Side-chain swaps in a minibinder against PTS sugar transporter subunit IIB

The target is PTS sugar transporter subunit IIB from Oscillospiraceae.

Target sequence: MDITSKKFNILACCAAGNGCCQLVSLKVKRVFTKLGLKCNVEANTVSVGKAIGQKYDVVYCSVSLEPQFADAKRKGAHVIPLKNIMSEAEIEEKTRAYLDELSKA

Starting binder sequence: SRTMRIIRRVRRALRDESLSAMQLIRLLVRMGEQMITYPDPEVQKALNRLETLVAMAKHKPDGARLIRDLMLRFIDFAERRQN

Modelled complex:
Amino acid sequence: MDITSKKFNILACCAAGNGCCQLVSLKVKRVFTKLGLKCNVEANTVSVGKAIGQKYDVVYCSVSLEPQFADAKRKGAHVIPLKNIMSEAEIEEKTRAYLDELSKA
Amino acid sequence: SRTMRIIRRVRRALRDESLSAMQLIRLLVRMGEQMITYPDPEVQKALNRLETLVAMAKHKPDGARLIRDLMLRFIDFAERRQN
């Protein structure tokens, strides 16, 4: 798949009381920009994201919250779990791995 | 100097000491979005670190004050790099 012309629709999810979604979304946007890719990043709670995550190309969440996305994954959502949602290095590493697999398809 | 205009606008907004931690985070995110392509790698590293420190600070009793201080330190650093 040629990913260089694609505009990625991305969801960043964190716990409702956390309030870090917006900061995660900024880190994700910076990673995609560094990689030369177009994106739209939205931030929302896990309770919303688990219901609508399949509408996005990719969903980022903490590893502890990943099980809540089981239904969304069944409906086609691709979820990238993060050990540390504030780590841009981890976000970049796992994003590169996802894009590598996507480009082979 | 578009970056300097963004930074000066944020410094002015930070004069409002009544801003909540969430309002400060939204301001940081707006500034960061406008700085995505800023070419100075040291400013980008500092911005990334600011984001992480702000996420930690918001859980503290004086989180808004801490976030404001962290944002002002970043602004001072970025202005010094301009010169």
């Amino acid at each position: 798949m040629d990913i260089t012309s694609k505009k990625f629709n991305i969801l960043a999810c964190c716990a409702a009381g956390n309030g870090c979604c917006q900061l995660v979304s900024l880190k994700v946007k910076r990673v995609f920009t560094k990689l030369g890719l177009k994106c739209n990043v939205e931030a929302n709670t896990v309770s919303v994201g688990k219901a609508i995550g399949q509408k996005y190309d990719v969903v980022y969440c903490s590893v502890s919250l990943e099980p809540q996305f089981a239904d969304a994954k069944r409906k086609g959502a691709h979820v990238i779990p993060l050990k540390n949602i504030m780590s841009e290095a981890e976000i970049e590493e796992k994003t590169r791995a996802y894009l590598d697999e996507l480009s082979k398809a | 100097s578009r970056t300097m205009r963004i930074i000066r606008r944020v410094r002015r907004a930070l004069r409002d000491e009544s801003l909540s931690a969430m309002q400060l985070i939204r301001l940081l995110v707006r500034m960061g979005e406008q700085m995505i392509t800023y070419p100075d790698p040291e400013v980008q590293k500092a911005l990334n670190r600011l984001e992480t420190l702000v996420a930690m600070a918001k859980h503290k009793p004086d989180g808004a004050r801490l976030i404001r201080d962290l944002m002002l330190r970043f602004i001072d650093f970025a202005e010094r790099r301009q010169n």

All structures and effects on binding described here are computed, not measured.

The swap G32I sharply lowers predicted binding. Gly32, in the binder's second helix, only grazes the target's Leu26, and with isoleucine there the complex cannot be modelled reliably. A branched side chain probably finds no room where the helix passes close to the target.

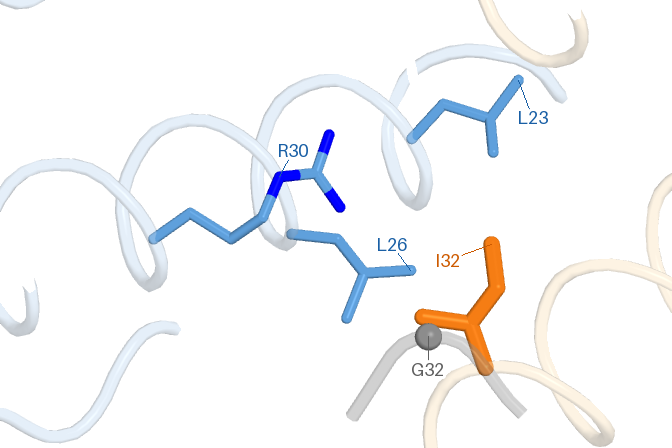
G32I near target Leu23, Leu26 and Arg30, with the old side chain in gray, the new one in orange and target residues in blue. Dashes in these pictures mark polar contacts in a single prediction; the text counts only contacts that most of the models share.

The I36R variant is compared with the parent sequence, and its predicted binding is far worse. Ile36, in a binder loop, rests against the target's Lys29, Arg30 and Thr33, whereas the arginine variant has no dependable placement. Arginine is longer and brings positive charge to an already basic patch, and either property could be responsible.

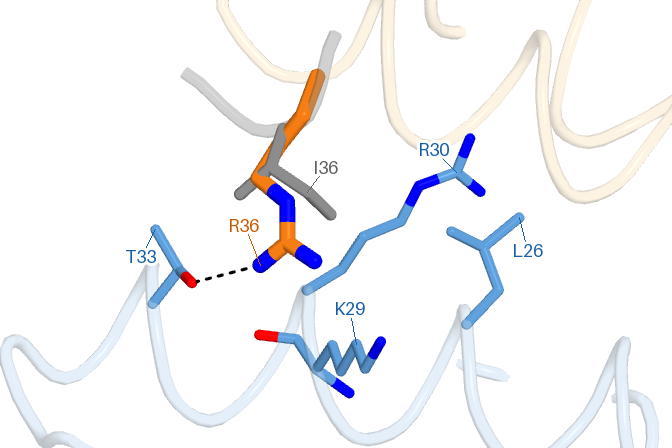
I36R with target Leu26, Lys29, Arg30 and Thr33.

Carrying L47H, the binder is severely impaired in modelled binding. Leu47, in its third helix, makes only glancing contact with the target's Arg30, yet histidine leaves the binding arrangement uncertain. So light a contact does not explain the loss; the polar ring may disturb the binder's own packing.

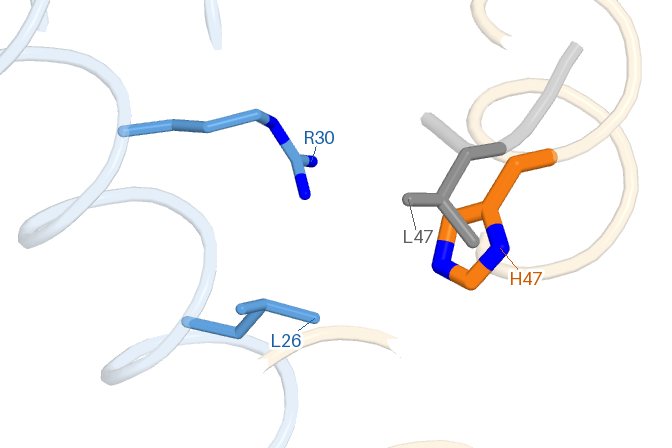
L47H with target Leu26 and Arg30.

For A55F, the prediction is no real change in binding. Ala55, in the binder's third helix, touches the target's Met86, and phenylalanine extends this contact to Cys20, Leu23 and Ile85. Binder Met22 and Ile25 also reach target Asn18 and Gly19, respectively. The site evidently has room for a ring, but filling it brings no clear benefit, and alanine stays.

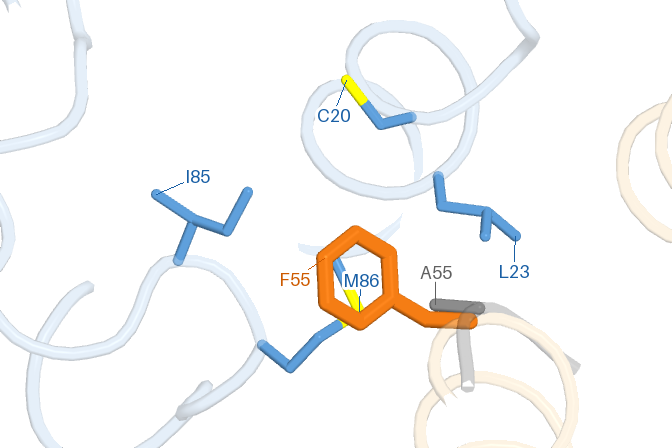
A55F with target Cys20, Leu23, Ile85 and Met86.

Introducing I25L into the parent sequence leaves its predicted grip on the target about the same. Ile25, in the second helix, lies against the target's Leu23, and leucine touches Gln22 as well. Binder Asn48 gains a hydrogen bond to target Glu88, while target Lys27 loses contacts with binder Asn48, Glu51 and Thr52. These shifts may offset one another, and the swap is not kept.

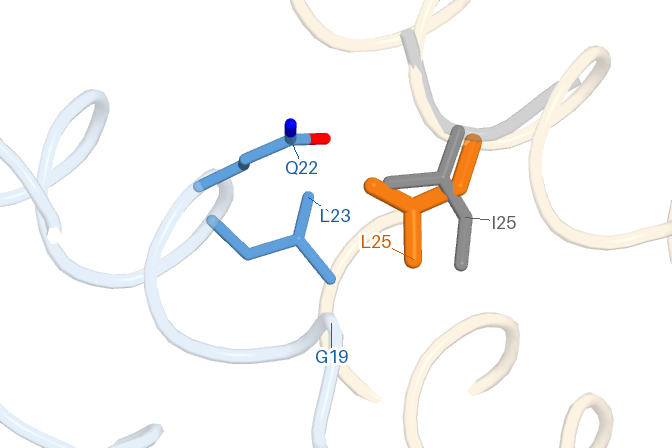
I25L with target Gly19, Gln22 and Leu23.

Under E51D, predicted affinity drops steeply. Glu51, in the binder's third helix, lies across the target's Leu23, Leu26 and Lys27 and forms salt bridges with Lys27 and Arg30, although it sits near the like-charged Glu88. Aspartate, a carbon shorter, retains only the bridge to Arg30. Binder Leu28 also leaves target Leu23, while Ile25 gains target Gly19. Charge without the reach to cover this surface appears insufficient.

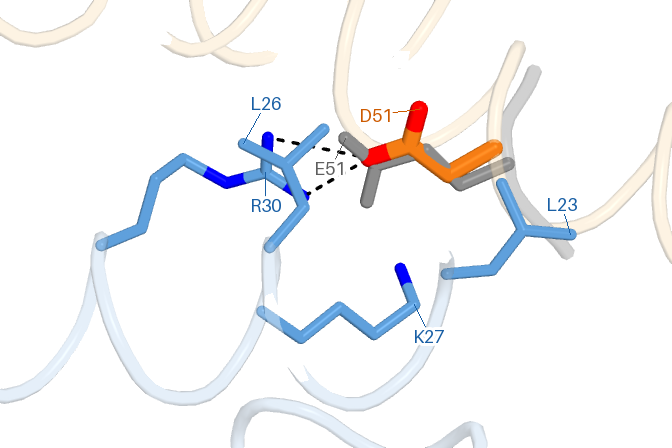
E51D with target Leu23, Leu26, Lys27 and Arg30.

The swap A55Y keeps computed binding steady. Like phenylalanine, tyrosine expands the binder's contact from target Met86 to Cys20, Leu23 and Ile85. Binder Met22 and Ile25 again pick up target Asn18 and Gly19, while binder Leu28 loses target Leu23. Neither ring outperforms alanine, which suggests that a broader contact is not necessarily a more useful one.

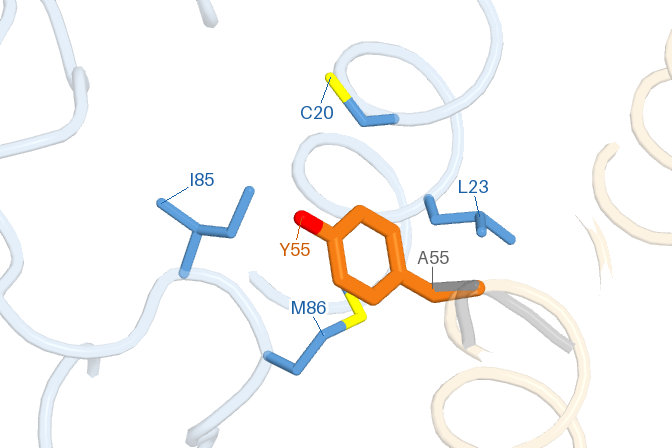
A55Y with target Cys20, Leu23, Ile85 and Met86.

Set against the parent sequence, the M22Q variant has roughly equivalent predicted binding. Met22, in the binder's second helix, rests on the target's Gly19, whereas the more polar glutamine makes no lasting contact. The methionine contact therefore seems to contribute little, although the parent sequence retains it.

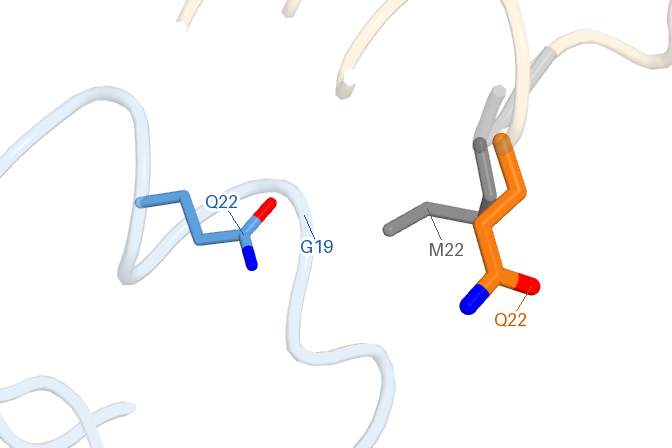
M22Q with target Gly19 and Gln22.

With E51Q, the binder is greatly weakened in modelled binding. Glutamine matches glutamate in length and still covers the target's Leu23, Leu26 and Lys27, but it cannot form the salt bridges to Lys27 and Arg30. Target Arg30 also loses a hydrogen bond with binder Asn48 and gains a backbone one with binder Gln44. A polar group at this site is plausibly costly when no charge pairing compensates for it.

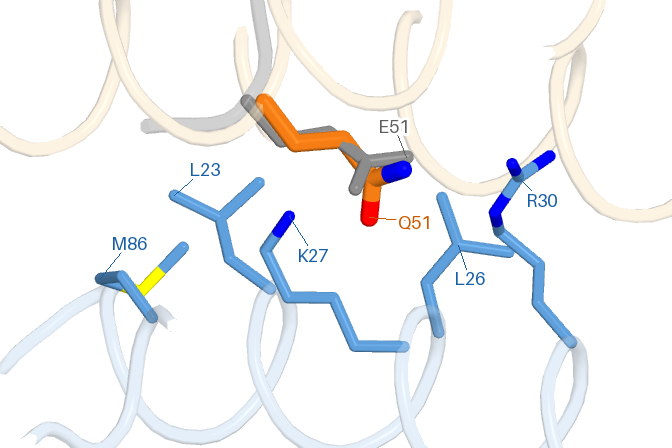
E51Q with target Leu23, Leu26, Lys27, Arg30 and Met86.

For L28M, the expected result is weaker binding. Leucine and methionine at this position in the second helix both touch the target's Leu23, so the visible differences lie elsewhere. Binder Ile25 loses Leu23, and binder Asn48 loses its backbone hydrogen bond with target Lys27 and its contact with Glu88, although binder Met22 gains target Asn18. The more flexible methionine may support the neighboring contacts less well.

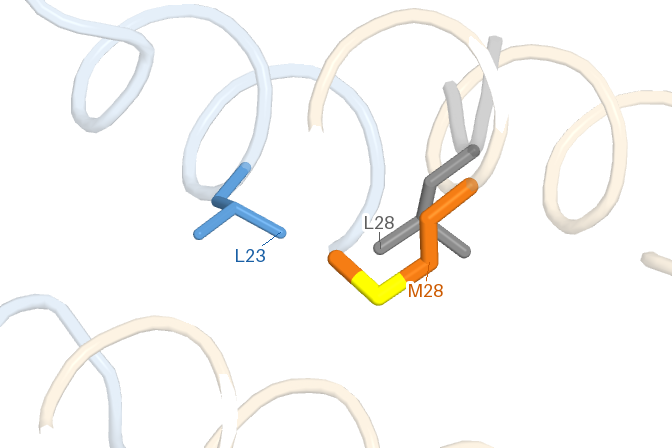
L28M with target Leu23.

Placing H59S in the parent sequence leaves its modelled hold on the target essentially unchanged. Neither histidine nor serine at this position in the third helix touches the target consistently. Binder Asn48 loses its hydrogen bond to target Arg30 without apparent cost. Position 59 seems peripheral, and histidine remains.

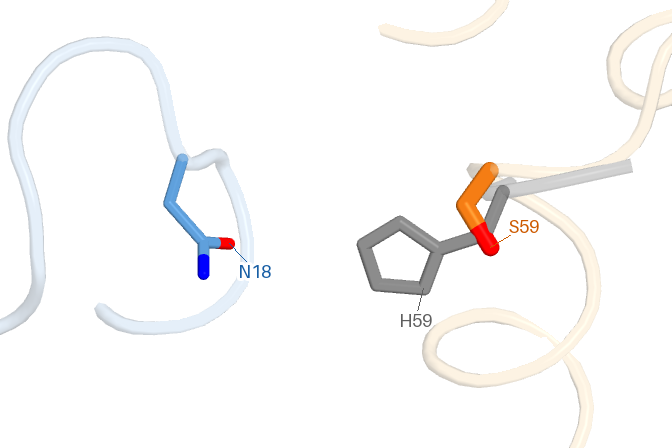
H59S with target Asn18.

Under I36F, computed affinity falls heavily. The binder loop's isoleucine fits against the target's Lys29, Arg30 and Thr33, but phenylalanine gives no trustworthy model of the complex. Because this neutral ring fares as poorly as arginine, size or shape is a likelier shared cause than charge.

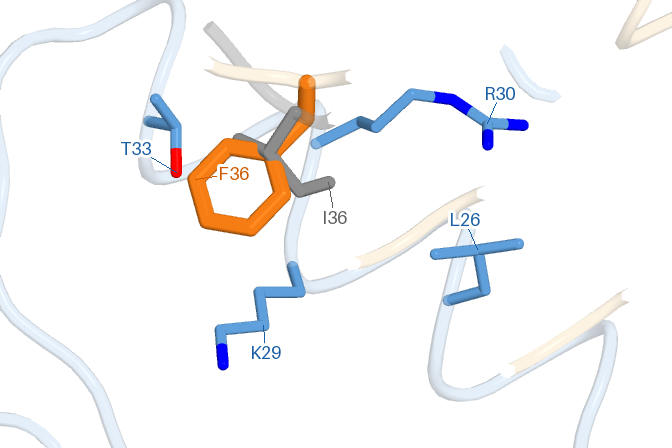
I36F with target Leu26, Lys29, Arg30 and Thr33.

Here K58M raises predicted binding. Lys58, in the binder's third helix, touches the target's Cys20, and methionine lies against both Gly19 and Cys20. An uncharged chain probably suits these small, weakly polar residues better than lysine does. Binder Glu33 also gains contact with target Lys29, while binder Leu28 loses target Leu23 and binder Asn48 loses its hydrogen bonding to target Lys27. This variant becomes the parent sequence.

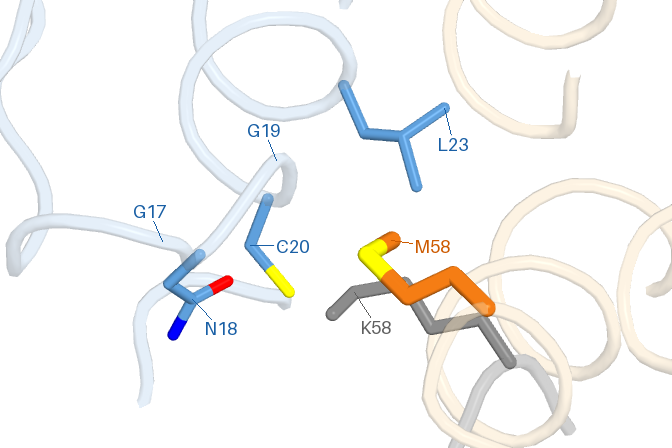
K58M with target Gly17, Asn18, Gly19, Cys20 and Leu23.

The E51I variant is compared with this new parent sequence, and its predicted binding is better. In the parent, binder Glu51 touches the target's Leu26 and pairs with Lys27 and Arg30, still close to Glu88. Isoleucine gives up the salt bridges, removes the like-charge pairing and covers Leu23, Leu26 and Lys27. Binder Gln44 gains backbone and side-chain hydrogen bonding with target Arg30, and binder Asn48 recovers its backbone hydrogen bond with Lys27.

Glutamine touches the same target residues as isoleucine yet fares poorly, so the advantage probably comes from placing a fully nonpolar side chain against the leucines. That comparison is imperfect, because only the isoleucine variant includes Met58. E51I is carried forward.

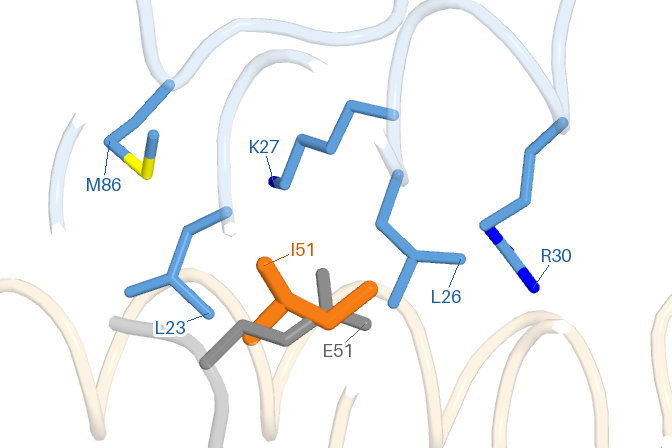
E51I with target Leu23, Leu26, Lys27, Arg30 and Met86.

Carrying Q44L, the binder is impaired in predicted binding relative to the parent sequence. Gln44, in its third helix, makes both backbone and side-chain hydrogen bonds with the target's Arg30. Leucine preserves only the backbone bond. The amide likely matters as a polar partner for Arg30, particularly with Glu51 gone, and glutamine stays.

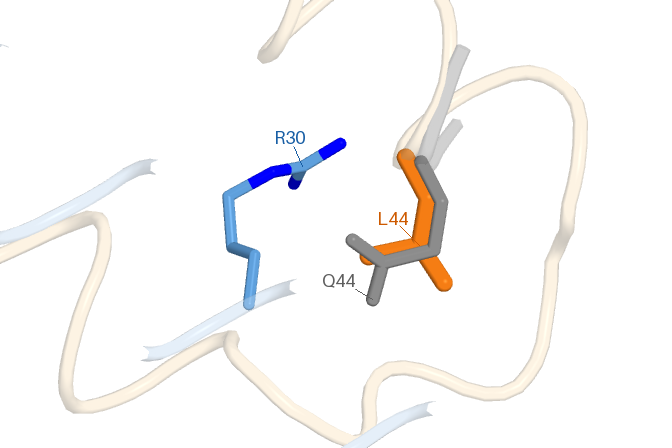
Q44L with target Arg30.

For N48Q, the prediction is much weaker binding. Asn48, in the binder's third helix, hydrogen-bonds with the target's Lys27, including through the backbone, and touches Glu88. Glutamine bonds to Lys27 and Glu88 and touches Arg30, but the backbone bond disappears. So do the backbone bond between binder Gln44 and target Arg30 and the bond from binder Thr52 to target Lys27. The extra carbon seems to displace a closely fitted polar network, and the swap is dropped.

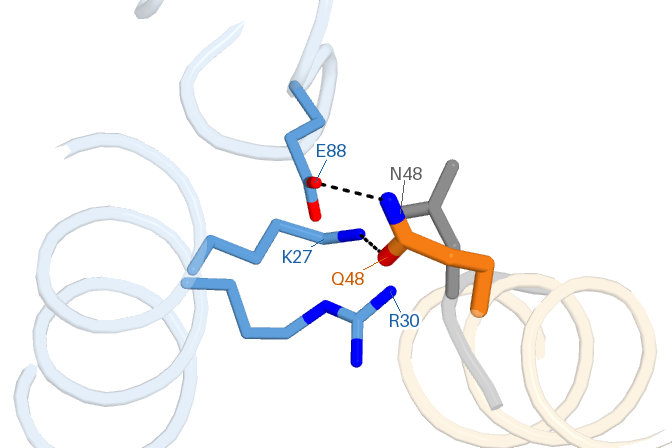
N48Q with target Lys27, Arg30 and Glu88.

The best design overall is K58M/E51I. Its predicted binding is far better than that of the starting binder, and its interface is modelled with confidence.

Final binder sequence: SRTMRIIRRVRRALRDESLSAMQLIRLLVRMGEQMITYPDPEVQKALNRLITLVAMAMHKPDGARLIRDLMLRFIDFAERRQN

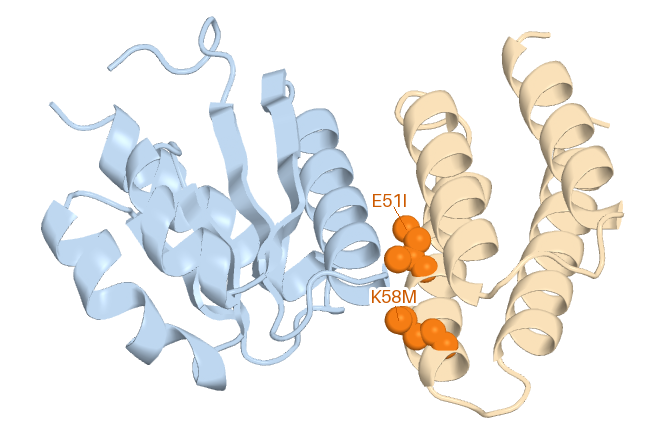
The whole final complex, with the target in pale blue, the binder in pale orange and the side chains changed by K58M/E51I as orange spheres.

Against this target, the predictions favor nonpolar side chains along the helical face from Gly19 to Lys27. Binder Ile51 covers target Leu23, Leu26 and Lys27, and binder Met58 covers target Gly19 and Cys20, with binder Ile25, Val29 and Val54 adding contacts nearby. Around the target's basic residues, they favor precisely sized polar partners: binder Gln44 for Arg30, and binder Asn48, supported by Thr52, for Lys27. Binder Glu33 also forms a salt bridge with target Lys29, although its contribution is untested.

The predictions further favor keeping the binder's glycine at 32, isoleucine at 36 and leucines at 28 and 47. The changes to avoid are added bulk at 32 or 36, histidine at 47, methionine at 28, leucine at 44, a longer amide at 48, and aspartate or glutamine at 51. Binder positions 22, 25, 55 and 59 tolerate the swaps tried, but none of these offers a predicted gain.